The surface that this binder covers is rich in positive charge: arginines and lysines stand among oily and aromatic side chains, with a few acidic groups between them. It belongs to a GNAT superfamily N-acetyltransferase from Aeromonadaceae, one of a family of enzymes that move an acetyl group from acetyl-CoA onto other molecules. The binder is a small helical protein that meets this surface with its first and third helices. Everything here is computed, not measured: structures are modelled, and each effect on binding is a call based on how a structure prediction model rated the interface.

Target sequence: MRLTVHHSHDVLPLWQDSLGKLLAAHQLTIDAAHALGDWHLATFNDRVVGLAISEGDNLRYFAVRDLTRRRGIGRYLLADTLRWLIAQGQQQITMDLGNVDAQELAGLQAFLRQAGFYAEGNQWKLGL

Starting binder, the first baseline: QEEEEDEELAEEIEEFIRIKRRIFRRFLREKYPGLSEEEIERIVEEISNDNLMIAFFMNPDLRAFAEAVL

A model of the two together, with the target as the first chain:
């Protein structure tokens, strides 16, 4: 079984436990996540390992499970999500970090900077 | 029990990365025959997991090589 990114709100029953663990670790409910936008769900062997949520040109949410950190899962999820956004016609993507918990902020900033995002005020931007 | 499932998943991901790194080593050996084994091992050990995964994402030759080897 492989690492796969699904661009869909459809959640298979097998994914519900691991999705729940991801969302709970980041204090997000399924309903709130659905309301944020389009889902880009990473699974490994039928377990959710990461989630990105976009709306238009905005990346509103990005998280991977702790057990997958430093394994390249986040970078893969970001790359696949950006490819999807390019296919949808986006020419830029932005991410607002104003609501990110302080304890996670530095790590997310470092990740985005390594991925080529640059900061402009409260937004981080990447040309596609 | 959930801790055991998470430990299994983490171990599966570790094995997946080890397999990808092994395939990358073989790819370098075949694609770049001028590299010594020491140079190949240095490249394989120094590439980050992020860059390794992006290499498989971006490089269709590497993906095709991986399919042929597995």
């Amino acid at each position: 079984m492989r690492l796969t990114v699904h661009h869909s709100h459809d959640v298979l029953p097998l994914w519900q436990d691991s999705l729940g663990k991801l969302l709970a670790a980041h204090q997000l409910t399924i309903d709130a996540a659905h309301a944020l936008g389009d889902w880009h769900l990473a699974t490994f062997n039928d377990r959710v390992v990461g989630l990105a949520i976009s709306e238009g040109d905005n990346l509103r949410y990005f998280a991977v499970r702790d057990l997958t950190r430093r394994r390249g899962i986040g970078r893969y999820l970001l790359a696949d999500t950006l490819r999807w956004l390019i296919a949808q016609g986006q020419q830029q993507i932005t991410m607002d970090l104003g609501n990110v918990d302080a304890q996670e902020l530095a790590g997310l900033q470092a990740f985005l900077r390594q991925a080529g995002f640059y900061a402009e005020g409260n937004q981080w931007k990447l040309g596609l | 029990q959930e801790e055991e499932e998470d430990e299994e998943l983490a171990e599966e991901i570790e094995e997946f990365i080890r397999i990808k790194r092994r395939i990358f080593r073989r790819f370098l050996r075949e694609k770049y025959p001028g590299l010594s084994e020491e140079e190949i091992e240095r490249i394989v050990e120094e590439i980050s997991n992020d860059n390794l995964m992006i290499a498989f994402f971006m490089n269709p030759d590497l993906r095709a090589f991986a399919e042929a080897v597995l």

In the starting model, helix 1 of the binder runs past the target's K21, F44, R47, L67 and R71, while helix 3 covers R70 to Y76 and reaches A79, D80 and R83. Each design below is compared with the baseline of its moment, and only a design predicted to be better replaces it.

Assume E2M+I54A were introduced, one replacement in helix 1 and one in helix 3. Is binding to the target predicted to drop?
Prediction: Yes, predicted to drop, and the baseline stays. The binder's E2 lies against the target's K21, and M2 has no lasting contact. I54 rests on the target's R75, whereas the small A54 sits by F111 instead. Lost reach at both positions is a likely reason, but the pair can't be separated here.

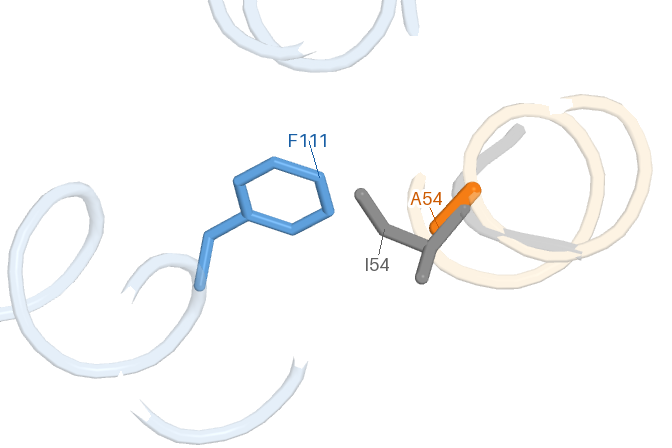
The binder's I54A replacement near the target's F111, with the old binder laid onto the new pose; old side chain gray, new one orange, target blue. Each close-up shows one of several predicted models, with close polar atoms joined by dashes; the text goes by what most predictions agree on, which may be fewer bonds.

Indicate whether E14M+F57I, in helices 1 and 3, raises, lowers, or preserves binding to the target.
Prediction: Lowers it, so the baseline is kept. E14 forms a salt bridge with the target's R71; M14 still touches R71 but has no charge to pair with it. F57 spans Y76, A79, D80 and R83, and I57 no longer reaches R83. New contacts appear elsewhere, including a salt bridge from the binder's D50 to R75, yet they don't appear to compensate. Which replacement costs more is unknown.

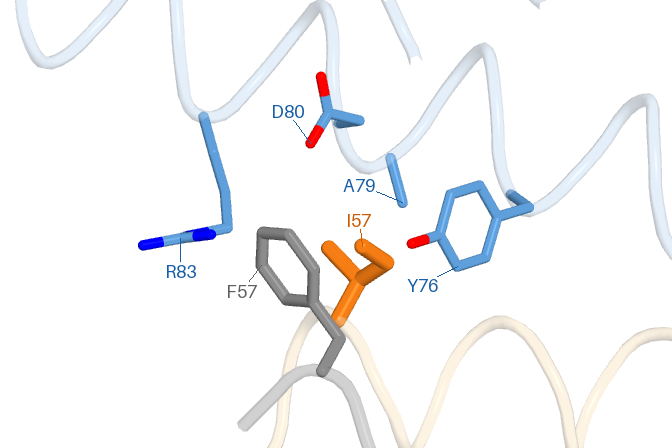
The binder's F57I replacement beside the target's Y76, A79, D80 and R83.

Were the binder to carry F57Y in helix 3, how would it fare against the target relative to the baseline?
Prediction: Likely on par with the baseline, which is not replaced. Y57 keeps the whole footprint of F57 on Y76, A79, D80 and R83, and adds hydrogen bonds to D80 and R83. The aromatic ring is preserved; the extra bonds may be offset by the cost of taking a polar group out of water.

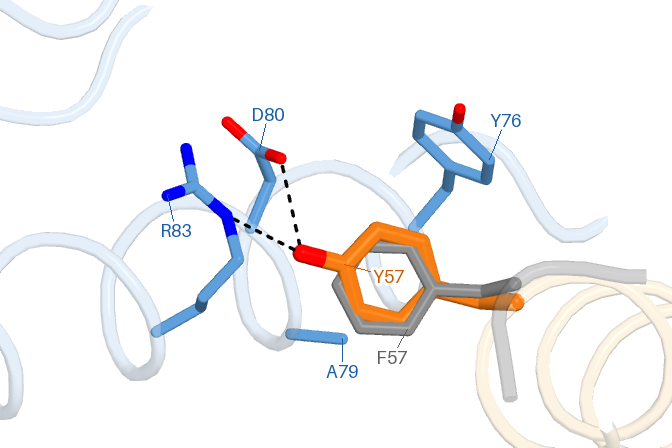
The binder's F57Y replacement beside the target's Y76, A79, D80 and R83.

Would D50G, in helix 3, be a step backward for this binder?
Prediction: Yes, binding is expected to worsen, and D50 stays. D50 lies against the target's R75, an acid beside a base. G50 has no side chain and only grazes G72 and R75. The binder's I17 also loses its contact with R71. Losing a negative charge next to an arginine is a plausible cause.

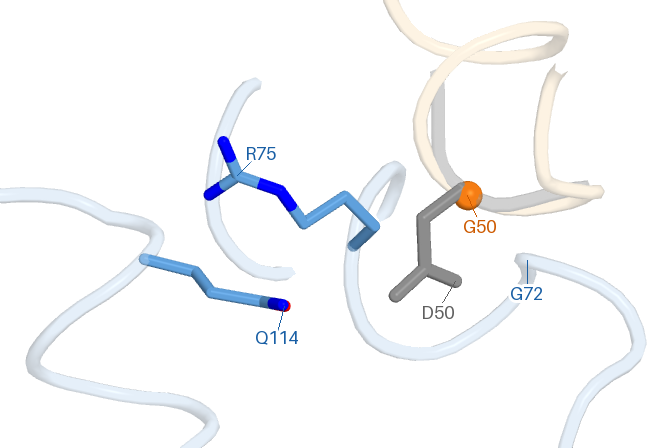
The binder's D50G replacement, with the target's G72, R75 and Q114.

Would you kindly tell me whether the M53H variant, changed in helix 3, is a gain or a loss for binding, in your view?
Prediction: Seemingly a loss, so M53 remains in the baseline. Both side chains lie on the target's G72 and Y76, and H53 even adds a hydrogen bond to the backbone of R71. The contact list alone would not foretell this result. Perhaps the oily, flexible methionine simply suits this spot better than a more polar ring.

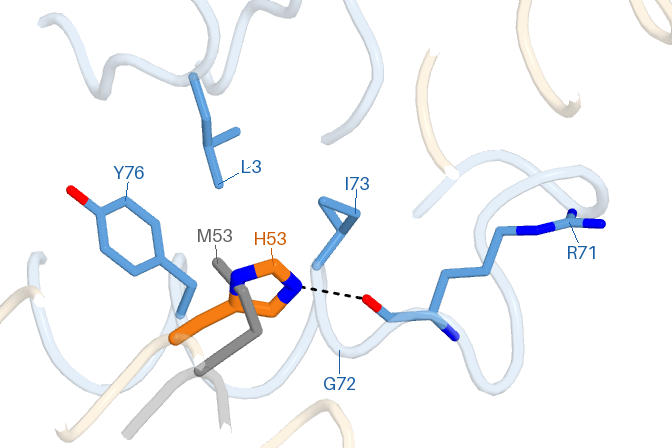
The binder's M53H replacement, with the target's L3, R71, G72, I73 and Y76.

Assume I54F were introduced in helix 3. Is binding to the target predicted to drop?
Prediction: Yes, predicted to drop; the baseline is unchanged. I54 rests on the target's R75, and the larger F54 touches both R75 and A79. More contact does not bring a better prediction here. The ring may be too bulky for the space, though the contacts don't show that directly.

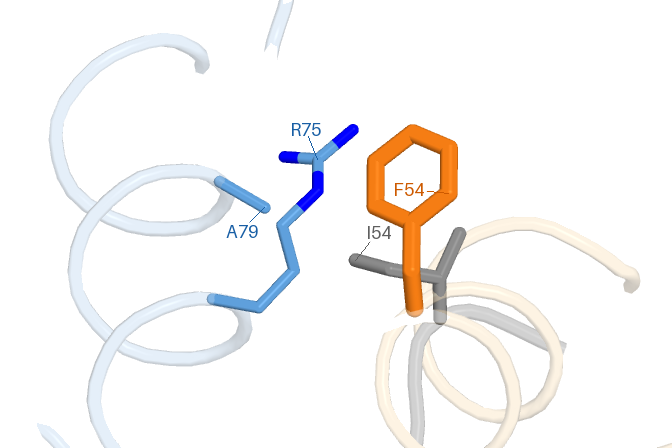
The binder's I54F replacement beside the target's R75 and A79.

Indicate whether E2A, near the start of helix 1, raises, lowers, or preserves binding to the target.
Prediction: Preserves it, more or less, and E2 stays in the baseline. E2 lies along the target's K21, while the short A2 hardly meets it. The contact with K21 therefore seems to add little to the predicted binding, despite the opposite charges.

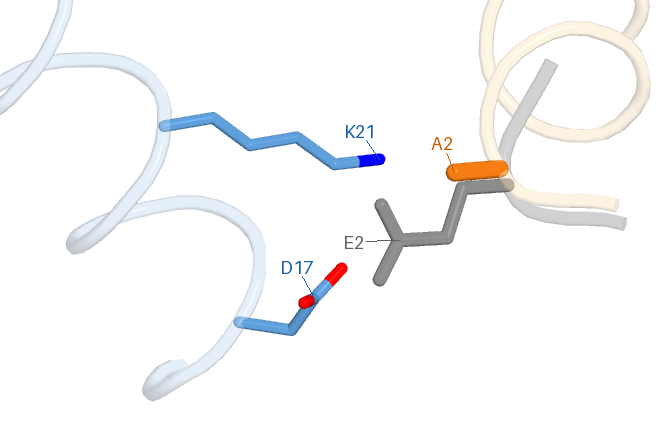
The binder's E2A replacement, with the target's D17 and K21.

Were the binder to carry E14D+R63Q, in helices 1 and 4, how would it fare against the target relative to the baseline?
Prediction: Likely better than the baseline, so both replacements are carried forward. D14 keeps what E14 had, a salt bridge and close contact with the target's R71. Position 63 has no lasting target contact before or after. The contacts therefore don't explain the gain, and neither replacement can claim it alone.

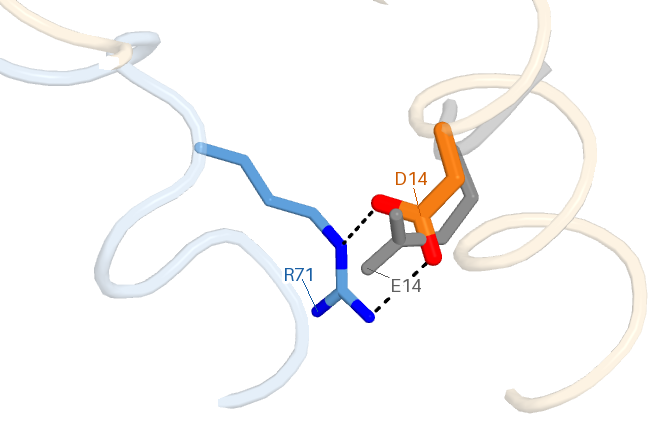
The binder's E14D replacement beside the target's R71.

Would L9K+F57Y, in helices 1 and 3, be a step backward for this binder?
Prediction: Yes, binding is expected to worsen by a wide margin, and the baseline holds. L9 nestles among the target's F44, R47 and L67. K9 touches the same residues but brings its positive charge close to that of R47. The binder's D6 also loses its salt bridge with K21. Y57 keeps the contacts of F57 and gains a hydrogen bond to D80. Since F57Y alone was level on the earlier baseline, L9K is the likelier culprit.

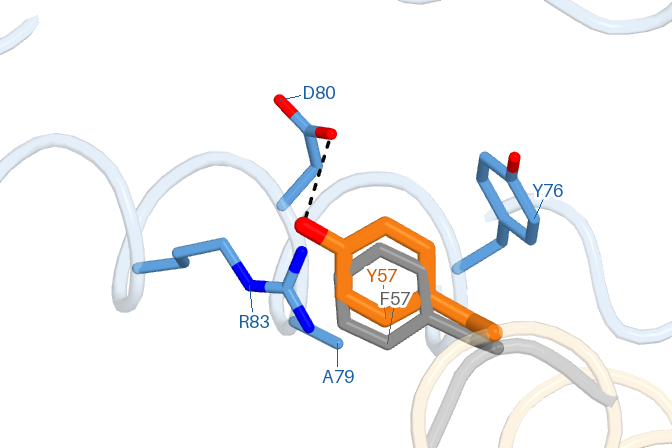
The binder's F57Y replacement, from the design that also carries L9K, beside the target's Y76, A79, D80 and R83.

Would you kindly tell me whether the M53N+F57D variant, with both changes in helix 3, is a gain or a loss for binding, in your view?
Prediction: Seemingly a loss, and a large one; the baseline is retained. N53 forms hydrogen bonds to the backbone of the target's R71 and G72 and touches Y76. D57 gains a salt bridge with R83, but gives up A79 and sits near the like-charged D80. Trading an aromatic ring for an acid beside another acid probably hurts, although the two replacements were not tested apart.

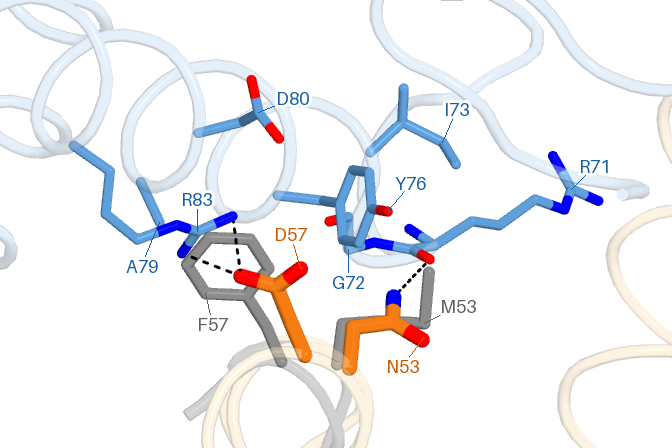
The binder's M53N and F57D replacements, with the target's R71, G72, I73, Y76, A79, D80 and R83.

Assume E12N were introduced in helix 1. Is binding to the target predicted to drop?
Prediction: No, predicted to stay about level, and E12 is kept. E12 has a hydrogen bond to the target's N45 and a salt bridge with R47. N12 makes only slight contact with M1, F44 and N45. These polar links look dispensable in the model, perhaps because breaking them costs little in water.

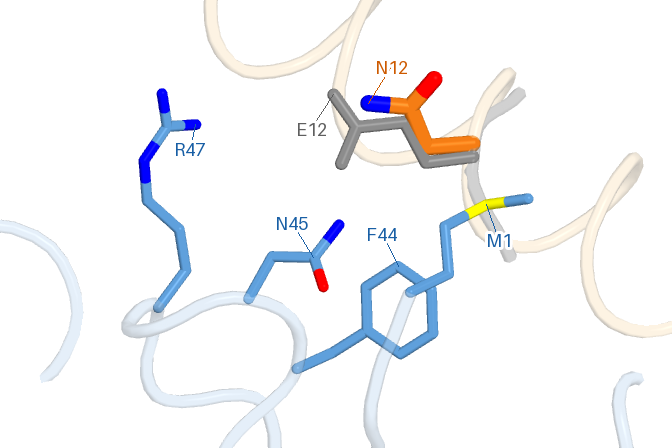
The binder's E12N replacement, with the target's M1, F44, N45 and R47.

Indicate whether D6W+N49Q, in helices 1 and 3, raises, lowers, or preserves binding to the target.
Prediction: Lowers it greatly, so the baseline stands. D6 has salt bridges with the target's K21 and R65 and touches L67; N49 bonds to the backbone of R70 and lies on R71. With the replacements, the model can't settle on how the binder sits, so no new contacts can be trusted. Losing D6's charge beside two basic residues may matter, but the share of each replacement is unknown.

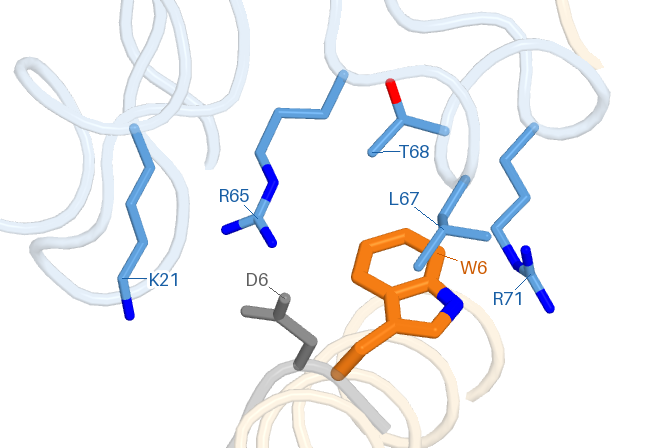
The binder's D6W replacement, with the target's K21, R65, L67, T68 and R71.

Were the binder to carry E12R+D50L, in helices 1 and 3, how would it fare against the target relative to the baseline?
Prediction: Likely far worse than the baseline, which is left as it was. E12 pairs with the target's N45 and R47, and D50 lies against R75. Again the modelled placement is too uncertain to read new contacts from. Both replacements remove an acid near an arginine, and R12 adds a positive charge as well, so poorer charge matching is a reasonable guess.

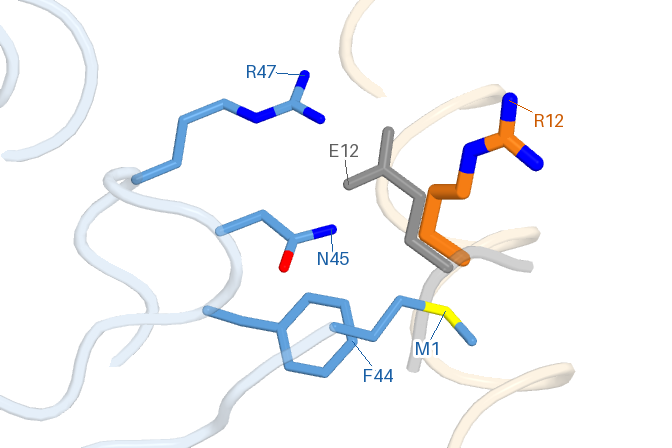
The binder's E12R replacement, with the target's M1, F44, N45 and R47.

Would F57Q, in helix 3, be a step backward for this binder?
Prediction: Yes, binding is expected to worsen, and F57 stays. Q57 forms a hydrogen bond to the backbone of the target's Y76 and still touches that residue, but it loses A79, D80 and R83. A polar, non-aromatic chain seems a poor stand-in for the broad ring.

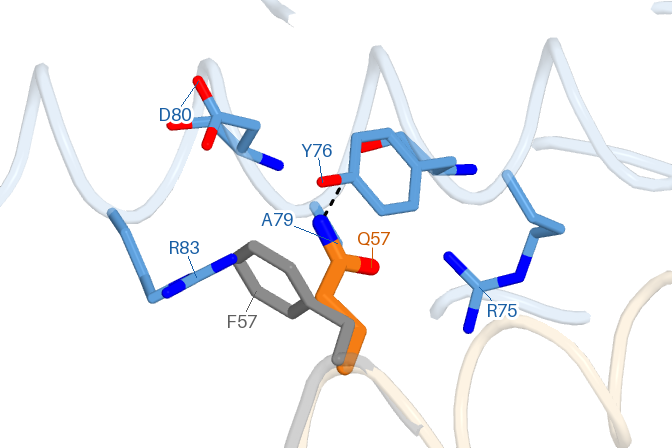
The binder's F57Q replacement, with the target's R75, Y76, A79, D80 and R83.

Would you kindly tell me whether the I17L variant, changed in helix 1, is a gain or a loss for binding, in your view?
Prediction: Seemingly a gain, and L17 joins D14 and Q63 in the baseline. I17 and L17 both lie on the target's R71, so the listed contacts don't explain the improvement. The two side chains are equally oily and differ only in shape, which may let leucine fit a little better.

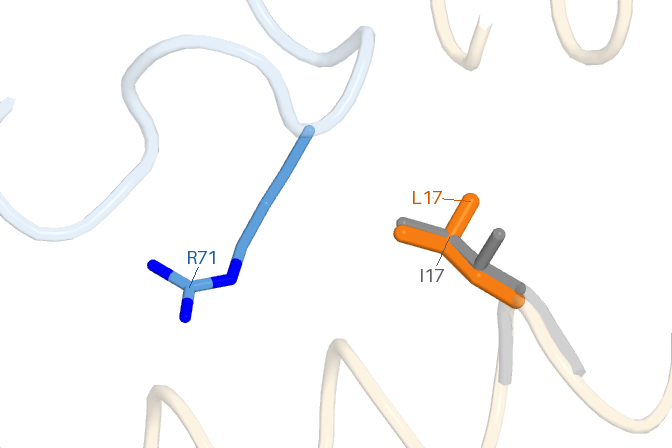
The binder's I17L replacement beside the target's R71.

Assume Q1H+F57G were introduced, one in the leading loop and one in helix 3. Is binding to the target predicted to drop?
Prediction: Yes, predicted to drop a long way; the baseline is unaltered. Position 1 has no lasting target contact with either residue. G57 keeps only a hydrogen bond from its own backbone to the target's Y76, while the neighbouring M58 moves onto A79. The missing ring is the likelier cause, though the pair was tested together.

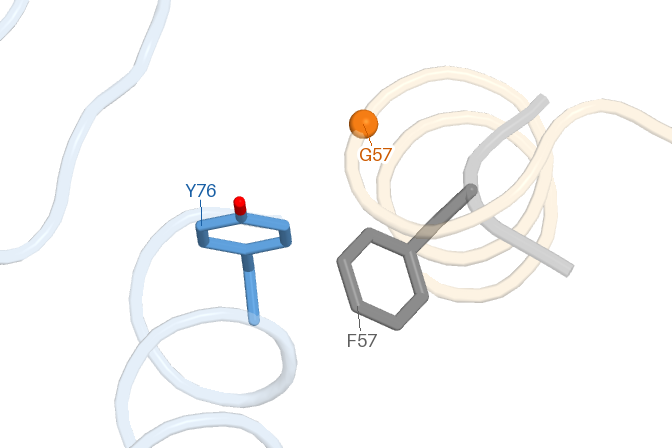
The binder's F57G replacement near the target's Y76, with the old binder laid onto the new pose.

Indicate whether I19E, in helix 1, raises, lowers, or preserves binding to the target.
Prediction: Lowers it sharply, so I19 remains. I19 has no lasting target contact, whereas E19 gains a salt bridge with the target's R2. The contacts don't explain the loss. A charge in place of an oily side chain may disturb the binder itself, but that is only a possibility.

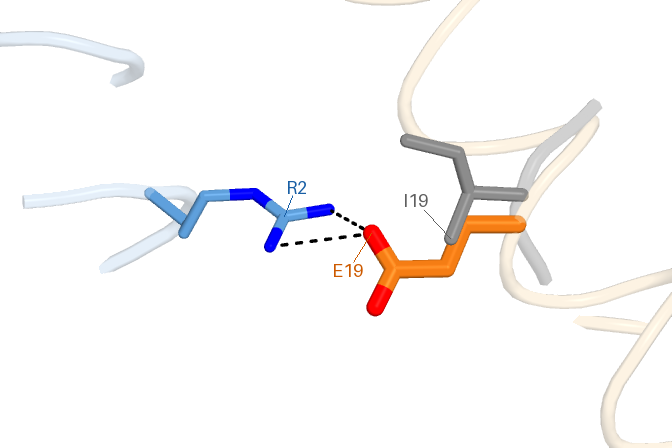
The binder's I19E replacement beside the target's R2.

Were the binder to carry I19E+F57G, in helices 1 and 3, how would it fare against the target relative to the baseline?
Prediction: Likely worse than the baseline, which keeps I19 and F57. E19 has no lasting target contact this time, and G57 just brushes Y76. The binder's M58 fills in against Y76, A79 and R83, apparently without making up for the ring. The drop is smaller than for I19E alone, which the contacts don't explain, so fine differences between poor designs deserve caution.

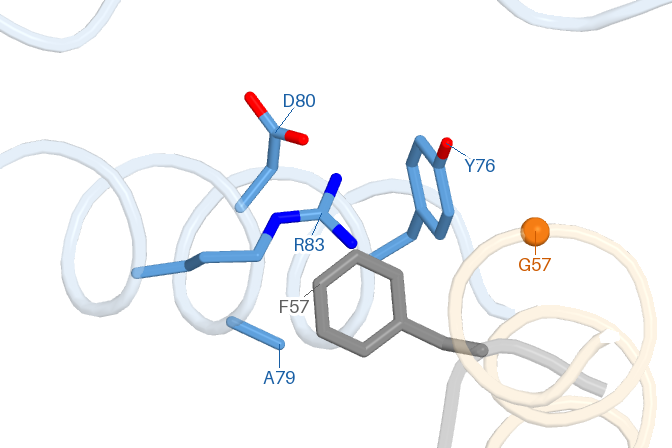
The binder's F57G replacement, from the design that also carries I19E, with the target's Y76, A79, D80 and R83.

The best design overall is therefore the start plus E14D, R63Q and I17L. It is predicted to bind far better than the start, with a confidently modelled interface.

Final binder: QEEEEDEELAEEIDEFLRIKRRIFRRFLREKYPGLSEEEIERIVEEISNDNLMIAFFMNPDLQAFAEAVL

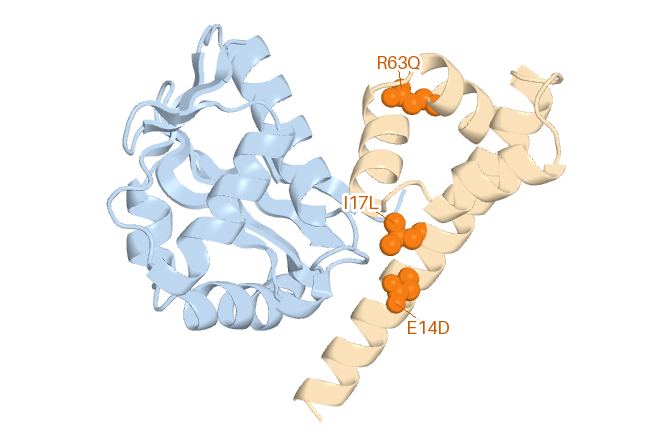
The whole final complex, target pale blue and binder pale orange, with the side chains that differ from the start shown as orange spheres.

What does this target want from a binder? The predictions favor an aromatic ring at position 57, over Y76, A79, D80 and R83. F and Y are level there, Q alone loses, and I, D and G lose in company with other replacements. Around R71, they favor an acid at 14 and leucine at 17. Facing R75, they favor keeping D50, since glycine loses, and I54, since F loses alone and A loses alongside E2M. M53 is best left oily: H loses, as does N when paired with F57D. L9 suits the patch of F44, R47 and L67, where lysine probably clashes in charge. Positions 2 and 12 are more forgiving, accepting A and N respectively, but a positive charge at 12 is a risk. D6 and N49 are safest kept, as their only test changed both. I19 should stay oily although it doesn't touch the target. Above all, the predictions warn against adding positive charge near the arginines, and against trusting a new hydrogen bond to make up for a lost oily or aromatic fit.